The target is a bacterial VOC domain-containing protein.

Target sequence: MSNQPKFEATFPFQEDVLALPVVDLDTTSSWYAQAFGMVEVERKDQPNPTVILERDDVTIGFSINGRDASQDGAAILVSNIQGIKSELEAKGVEIGNWRVDERDGRRFQVFFVVAPDGLCYCFNEPI

Starting nanobody, numbered sequentially along its chain: EVQLVESGGGLVQPGGSLTLSCAASGFTFTDYVMAWYRQAPGKKRELVAGVTGGGLTLYMDSVKGRFTISRDNAKNSVYLQMNSLRAEDTAVYYCAAIDRKTHYFDYWGQGTLVTVSS

Structure prediction before any mutation:
């Protein structure tokens, strides 16, 4: 069984992880493909211009919908978070607040990424 | 100690309906967003629907208008009413608890199988 870093699940900070706010679909698709290792799988025009990207077990969508990116983003559960962190660092992505949190007797490794569009991602893994 | 226990899965014909339940124990239920995920054989796991402690809901486009998520905070339970079922809804459905403040995926259930077949 591979120890390959993997995106396991996602949940939006706001209402819709398939319509996170951006201003340009092409630059968005390119950045997430290069930085997060995602692959574009669909585009649609309704209700708003949208691009859908996937990696492993995670699907995220980005829409030109006028919402504020700085107030949005997603939680991303991963396996091998150290590997994910290393992938991002190798791509020049700044890692925020890398730490171990403890809550209710459980421990999580966590870090944050703010993408160029302003969207924030909470990468976490239970240990 | 902490448990999320799904139930209500089974075999159903296309166009039929099914209600999934998830009973939670061992944590403060209202502090958590409760969500349903599903995974079909050979497919990626995907978010289906979620509901906050205050009742705000979200749905993925593939299920909007057909599925309804709800929660009963007095019974520590979350439900997924699935109507107009299609073959592509066949999957193992998992209940998850996401801490509203931290966004951590604290707990997962073991899953319940839904099969939509003629």
């Amino acid at each position: 069984m591979s120890n390959q870093p993997k995106f396991e699940a996602t949940f939006p900070f706001q209402e819709d992880v398939l319509a996170l706010p951006v201003v340009d679909l092409d630059t968005t698709s390119s950045w997430y493909a290069q930085a997060f290792g995602m692959v574009e799988v669909e585009r649609k025009d309704q209700p708003n211009p949208t691009v859908i990207l996937e990696r492993d077990d995670v699907t995220i969508g980005f829409s030109i919908n006028g919402r504020d990116a700085s107030q949005d983003g997603a939680a991303i559960l991963v396996s091998n978070i150290q590997g994910i962190k290393s992938e991002l660092e190798a791509k020049g992505v700044e890692i925020g607040n890398w730490r171990v949190d403890e809550r209710d007797g459980r421990r999580f490794q966590v870090f944050f990424v703010v993408a160029p569009d302003g969207l924030c991602y909470c990468f976490n893994e239970p240990i | 100690e902490v448990q999320l226990v799904e139930s209500g899965g089974g075999l159903v014909q296309p166009g039929g309906s099914l209600t999934l339940s998830c009973a939670a124990s061992g944590f403060t239920f209202t502090d958590y967003v409760m969500a349903w995920y599903r995974q079909a054989p050979g497919k990626k796991r995907e978010l289906v629907a979620g509901v906050t402690g205050g009742g705000l809901t979200l749905y993925m486009d593939s299920v909007k208008g057909r599925f309804t998520i709800s929660r009963d905070n007095a019974k520590n339970s979350v439900y997924l009413q699935m109507n107009s079922l299609r073959a592509e809804d066949t999957a193992v459905y998992y209940c998850a608890a996401i801490d509203r403040k931290t966004h951590y995926f604290d707990y997962w259930g073991q899953g319940t199988l839904v099969t939509v077949s003629s």

Every structure and binding outcome here is a computer prediction, and none has been measured.

What does F105→W in the binder do to binding? Predicted binding becomes much weaker. F105 lies in CDR3, the third binding loop, and rests against target A9, T10, F11, A75 and L77. With tryptophan there, the binder cannot be placed reliably on the target, which suggests that this mostly nonpolar pocket has no room for a double ring. The starting design remains the running best.

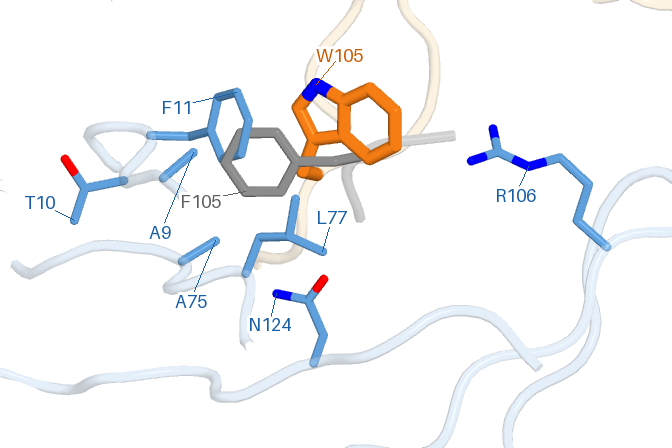
F105→W beside target A9, T10, F11, A75 and L77, with the old side chain gray, the new one orange and target residues blue. These views use one predicted model apiece and draw its polar contacts as dashes; some don't hold up in repeat predictions, and the text doesn't count them.

If the binder carried F105→L, would it bind more strongly? No, binding is predicted to weaken sharply, and no dependable binding position emerges. Leucine is hydrophobic too, but smaller and without a flat ring. Since both a larger and a smaller residue fare badly, the pocket probably selects for the shape of phenylalanine.

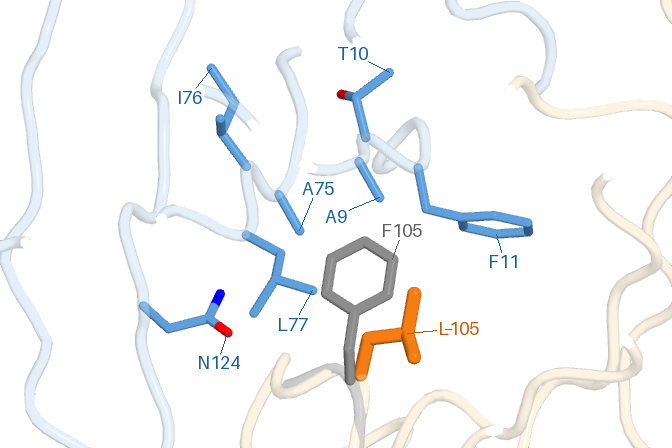
F105→L overlaid on the earlier pose, with target A9, F11, A75, I76 and L77.

If you tried L58→F, what outcome would you anticipate? A steep decline in modelled binding. Binder L58, in CDR2, leans on target F11 and P12, whereas the variant has no convincing placement. A bulkier, stiffer side chain may crowd that surface, so leucine stays.

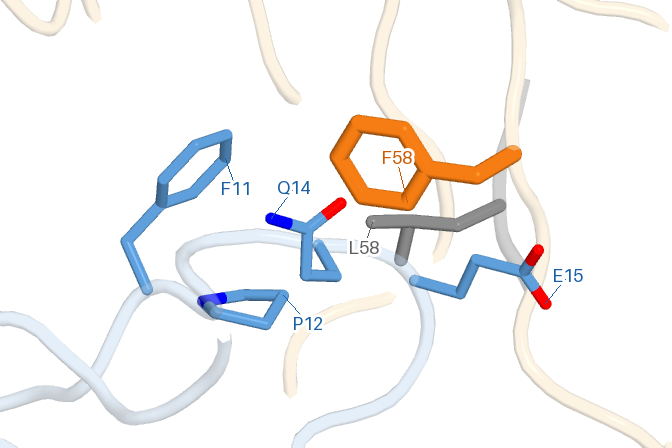
L58→F with target F11, P12, Q14 and E15.

Tighter or looser binding after D106→A? Much tighter, by prediction. In CDR3, binder D106 forms a salt bridge with target R103 and a backbone hydrogen bond to target R106. Alanine instead sits against target F108. Elsewhere, hydrogen bonds appear from binder Y32 to target D104 and from binder Q39 and the R45 backbone to target D57, while binder M60 leaves target L18. A small nonpolar group seems to suit the aromatic neighbor better than a charge does, even at the cost of a salt bridge. This variant becomes the running best.

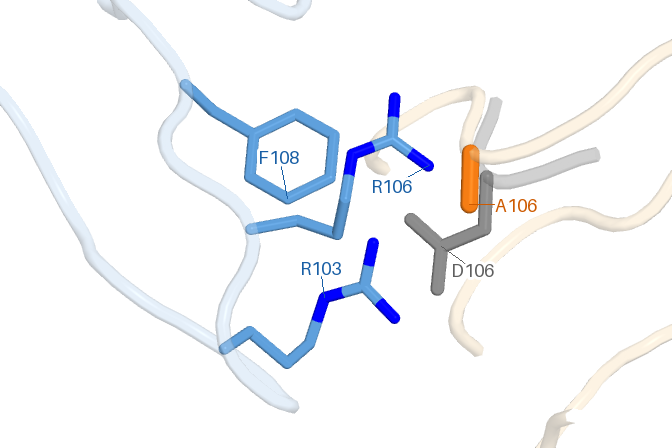
D106→A with target R103, R106 and F108.

What consequence does V33→T have for binding? It is predicted to become weaker. This CDR1 residue touches target F11 as either valine or threonine, but threonine swaps a methyl group for a hydroxyl, probably a poorer partner for the ring. Binder A35 and L58 gain contacts with target F11 and P12, respectively. However, binder Q39 and R45 lose their hydrogen bonds to target D57, and binder K44 its salt bridge to target E54. Valine is kept.

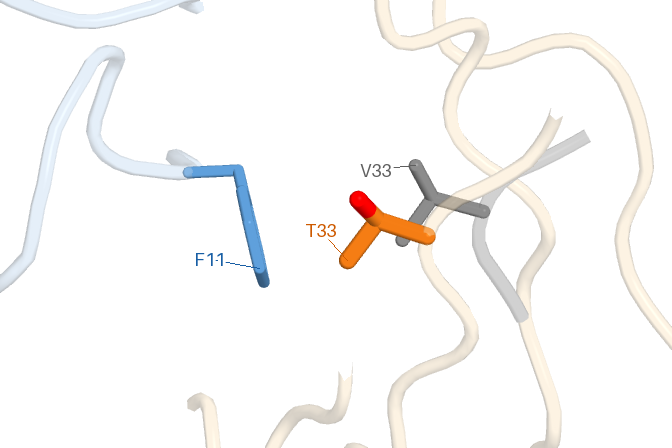
V33→T with target F11.

Would binding get stronger if the binder carried I98→W? No, it is expected to weaken greatly. Binder I98, near the start of CDR3, is another of the side chains gathered around target F11. Tryptophan leaves the arrangement of the complex uncertain, perhaps because it is too large to share that space.

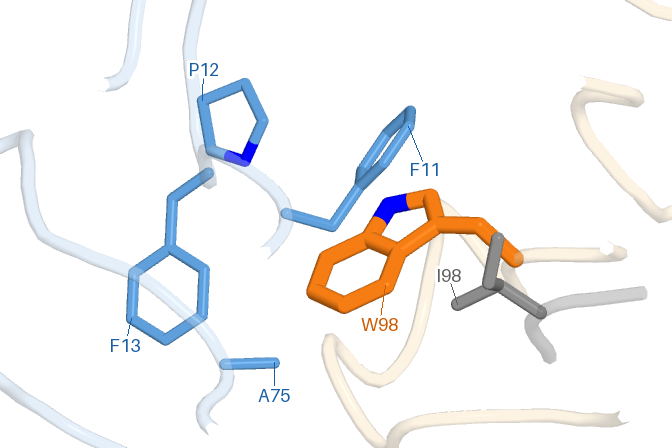
I98→W with target F11, P12, F13 and A75.

What would you anticipate from F105→L, now that the binder has A106? A large drop in predicted binding. In the running best, F105 occupies the same pocket as before and also makes a backbone hydrogen bond to target N124. Leucine again yields no trustworthy complex, so the gain from A106 apparently does not make the ring dispensable.

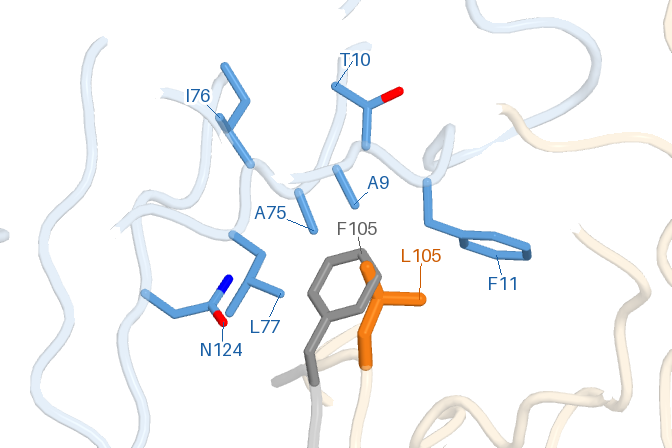
F105→L with target A9, F11, A75, L77 and N124.

Is binding tighter or looser with I98→M? Far looser, as computed. Isoleucine meets target F11, but with methionine the binder finds no well-defined position. Taken with the tryptophan variant, this suggests that being hydrophobic is not enough here and that the compact, branched shape matters. The running best keeps I98.

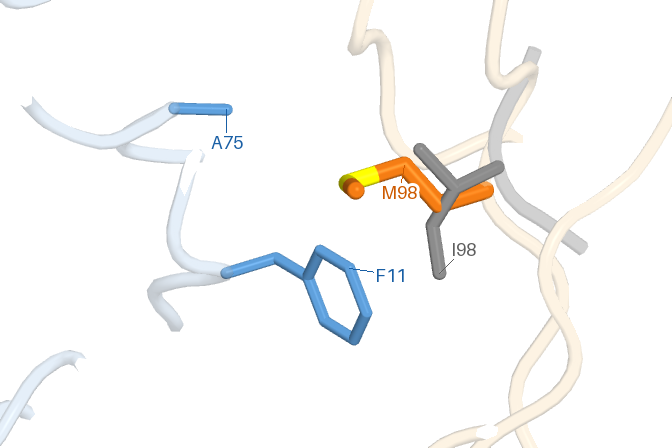
I98→M with target F11 and A75.

What effect does Y107→D have on binding? Essentially none is predicted. Binder Y107, at the end of CDR3, lies against target R106, which aspartate only grazes. New contacts may make up the difference: binder V2 reaches target R106, binder R45 forms a salt bridge with target E8, and binder H103 meets target F11. With no clear gain, the change is not carried forward.

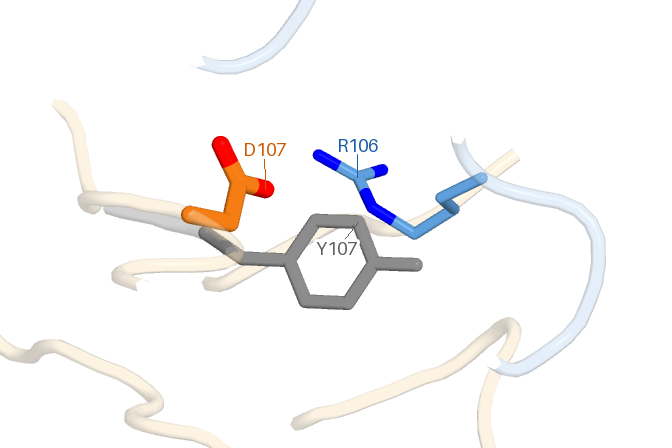
Y107→D with target R106.

If the binder carried Y104→F, would its hold on the target strengthen? No, modelled binding would be much weaker. Binder Y104, in CDR3, hydrogen bonds to target R99 and D101 while its ring nestles against target D101, F108, V110, C122 and N124. Phenylalanine preserves the ring contacts but lacks the hydroxyl and loses the hydrogen bonds. Because so little else differs, those bonds are the likely reason tyrosine does better.

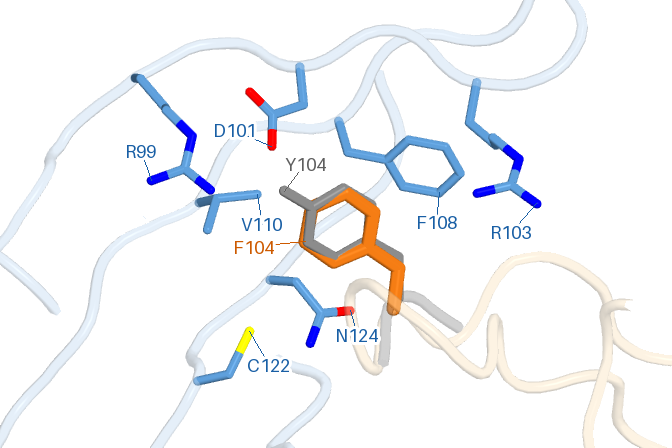
Y104→F with target R99, D101, F108, V110, C122 and N124.

If you tried Y104→A, what would you expect? A severe decline in computed binding. Alanine still touches target F108 and N124 but gives up the hydrogen bonds and the rest of the ring's contacts. The binder also shifts, bringing its A35 against target F11 and breaking the bonds from its Q39 and R45 to target D57. The tyrosine thus appears to help position the whole nanobody.

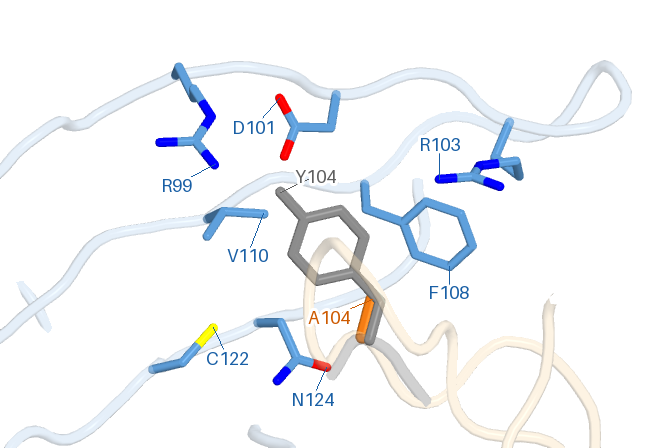
Y104→A with target R99, D101, F108, V110 and N124.

Tighter or looser after A106→R? Much looser, according to the prediction. The binder's new arginine makes a backbone hydrogen bond to target R106 but loses alanine's contact with target F108. Binder Q39 and K44 also give up contacts with the target's E54, D56 and D57 patch, and gains elsewhere, such as a salt bridge from binder D61 to target K44, do not compensate. Alanine outperforms residues of either charge, so this spot seems to favor something small and neutral. A106 stays.

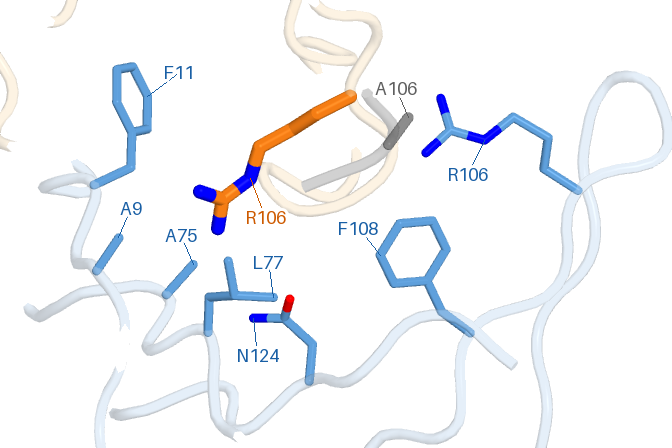
A106→R with target L77, R106, F108 and N124.

How does D99→P affect binding? Predicted binding becomes far weaker. Binder D99, in CDR3, forms a salt bridge with target R103, and the proline variant has no reliable fit to the target. Proline both removes the charge and restricts the backbone, so either the missing ion pair or a distorted loop could be responsible.

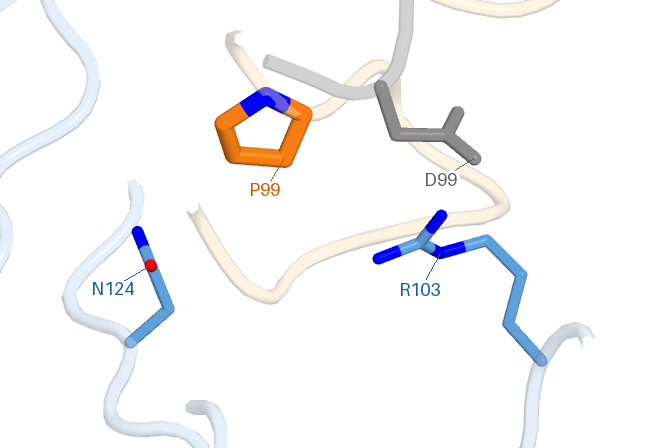
D99→P overlaid on the earlier pose, with target R103 and N124.

Would a binder carrying Y104→R bind more strongly? No, it is predicted to bind much more weakly. The nanobody adopts a different pose, in which residue 104 leaves the site around target D101 and F108 and lies against target L18, close to the like charge of target K44. Arginine can form hydrogen bonds, but its long, charged chain is presumably a poor substitute for the ring.

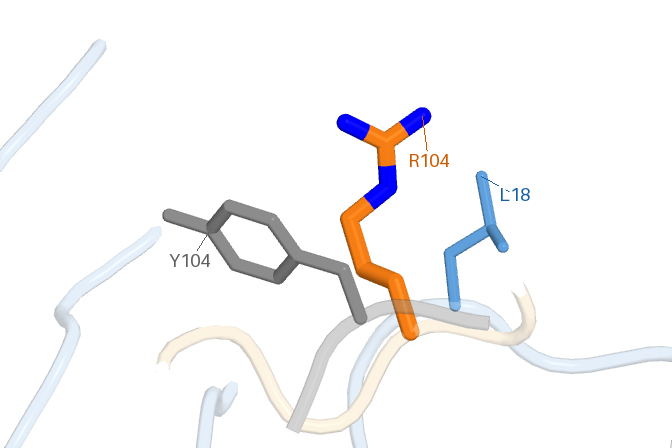
Y104→R with target L18, the old binder overlaid on the new pose.

What outcome would you anticipate for R100→E? A large improvement in predicted binding. Neither arginine nor glutamate at this CDR3 position makes a lasting contact with the target, so the contacts do not explain the result. Reversing the charge might ease the loop's approach to target R99, R103 and R106, or it might steady the loop's own shape. This variant, which retains A106, becomes the running best.

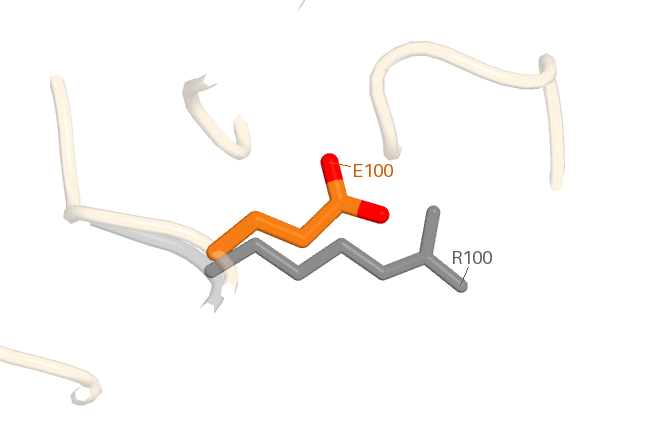
R100→E, with no target residue near enough to be drawn.

Tighter or looser binding after Y104→R, with E100 now in the binder? Far looser, in the model. Tyrosine here keeps its hydrogen bonds to target R99 and D101 and adds target R103 to its earlier neighbors. With arginine, no credible docking arrangement is found. Placing a positive charge among the target's arginines may compound the loss of the ring.

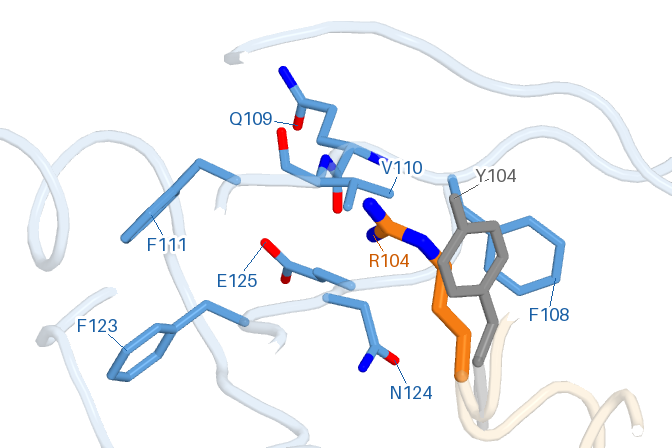
Y104→R overlaid on the earlier pose, with target F108, V110 and N124.

What consequence does K101→I have? Computed binding becomes much weaker. Binder K101, in CDR3, only brushes target R103, and isoleucine makes no consistent contact. The clearer losses are further along the loop: binder T102 and Y104 part from target R103, and binder A106 loses a backbone hydrogen bond to target R106. A branched, hydrophobic residue here may alter how the loop presents its other side chains. Lysine is retained.

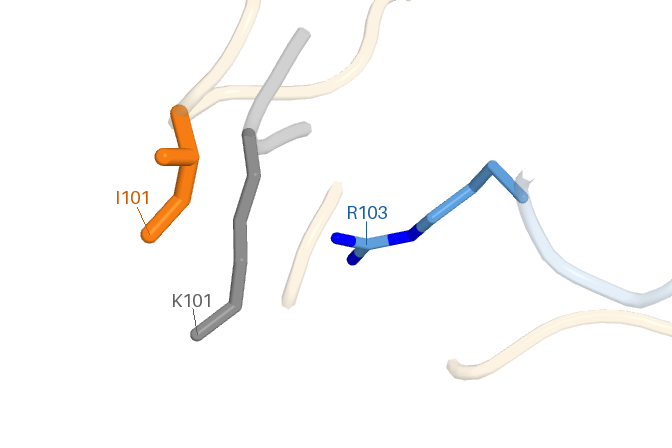
K101→I with target R103.

If the binder carried Y104→W, would binding get stronger? No, the prediction is a large loss. Tryptophan keeps most of tyrosine's neighbors but loses target C122 and the hydrogen bonds to target R99 and D101. Binder D31 gains a salt bridge with target R103, while binder T102 leaves that arginine and binder Q39 loses its bond to target D57. As with phenylalanine, an aromatic group without tyrosine's hydroxyl seems insufficient.

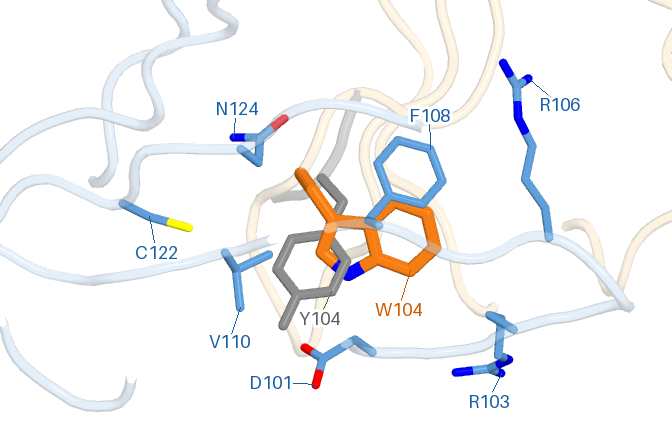
Y104→W with target D101, R103, F108, V110, C122 and N124.

The best design overall carries D106→A/R100→E. It has a confidently modelled interface and is predicted to bind far better than the starting nanobody.

Its sequence: EVQLVESGGGLVQPGGSLTLSCAASGFTFTDYVMAWYRQAPGKKRELVAGVTGGGLTLYMDSVKGRFTISRDNAKNSVYLQMNSLRAEDTAVYYCAAIDEKTHYFAYWGQGTLVTVSS

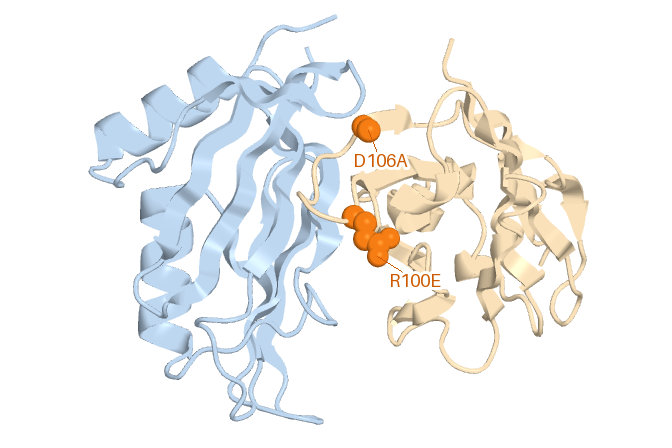
The whole final complex, with the target pale blue, the binder pale orange and the side chains of D106→A/R100→E as orange spheres.

Against this target, the predictions favor a binder anchored by a pair of aromatic residues in CDR3. Position 104 calls for tyrosine, with its ring against target F108 and V110 and its hydroxyl reaching target R99 and D101. Position 105 calls for phenylalanine, seated among target A9, F11, A75 and L77. Around target F11, modest aliphatic side chains do best: binder V33, L58 and I98. The binder's framework takes part too, with Q39, K44 and R45 meeting the target's acidic E54, D56 and D57 patch, although no variant tests those positions directly.

In the rest of CDR3, the predictions favor a small, neutral alanine at 106, aspartate at 99 to pair with target R103, glutamate over arginine at 100, and lysine over isoleucine at 101. Position 107 accepts either tyrosine or aspartate. They argue against resizing either aromatic anchor, removing the hydroxyl of binder Y104, adding bulk, flexibility or polarity around target F11, and giving the binder a charge at 106 or a proline at 99.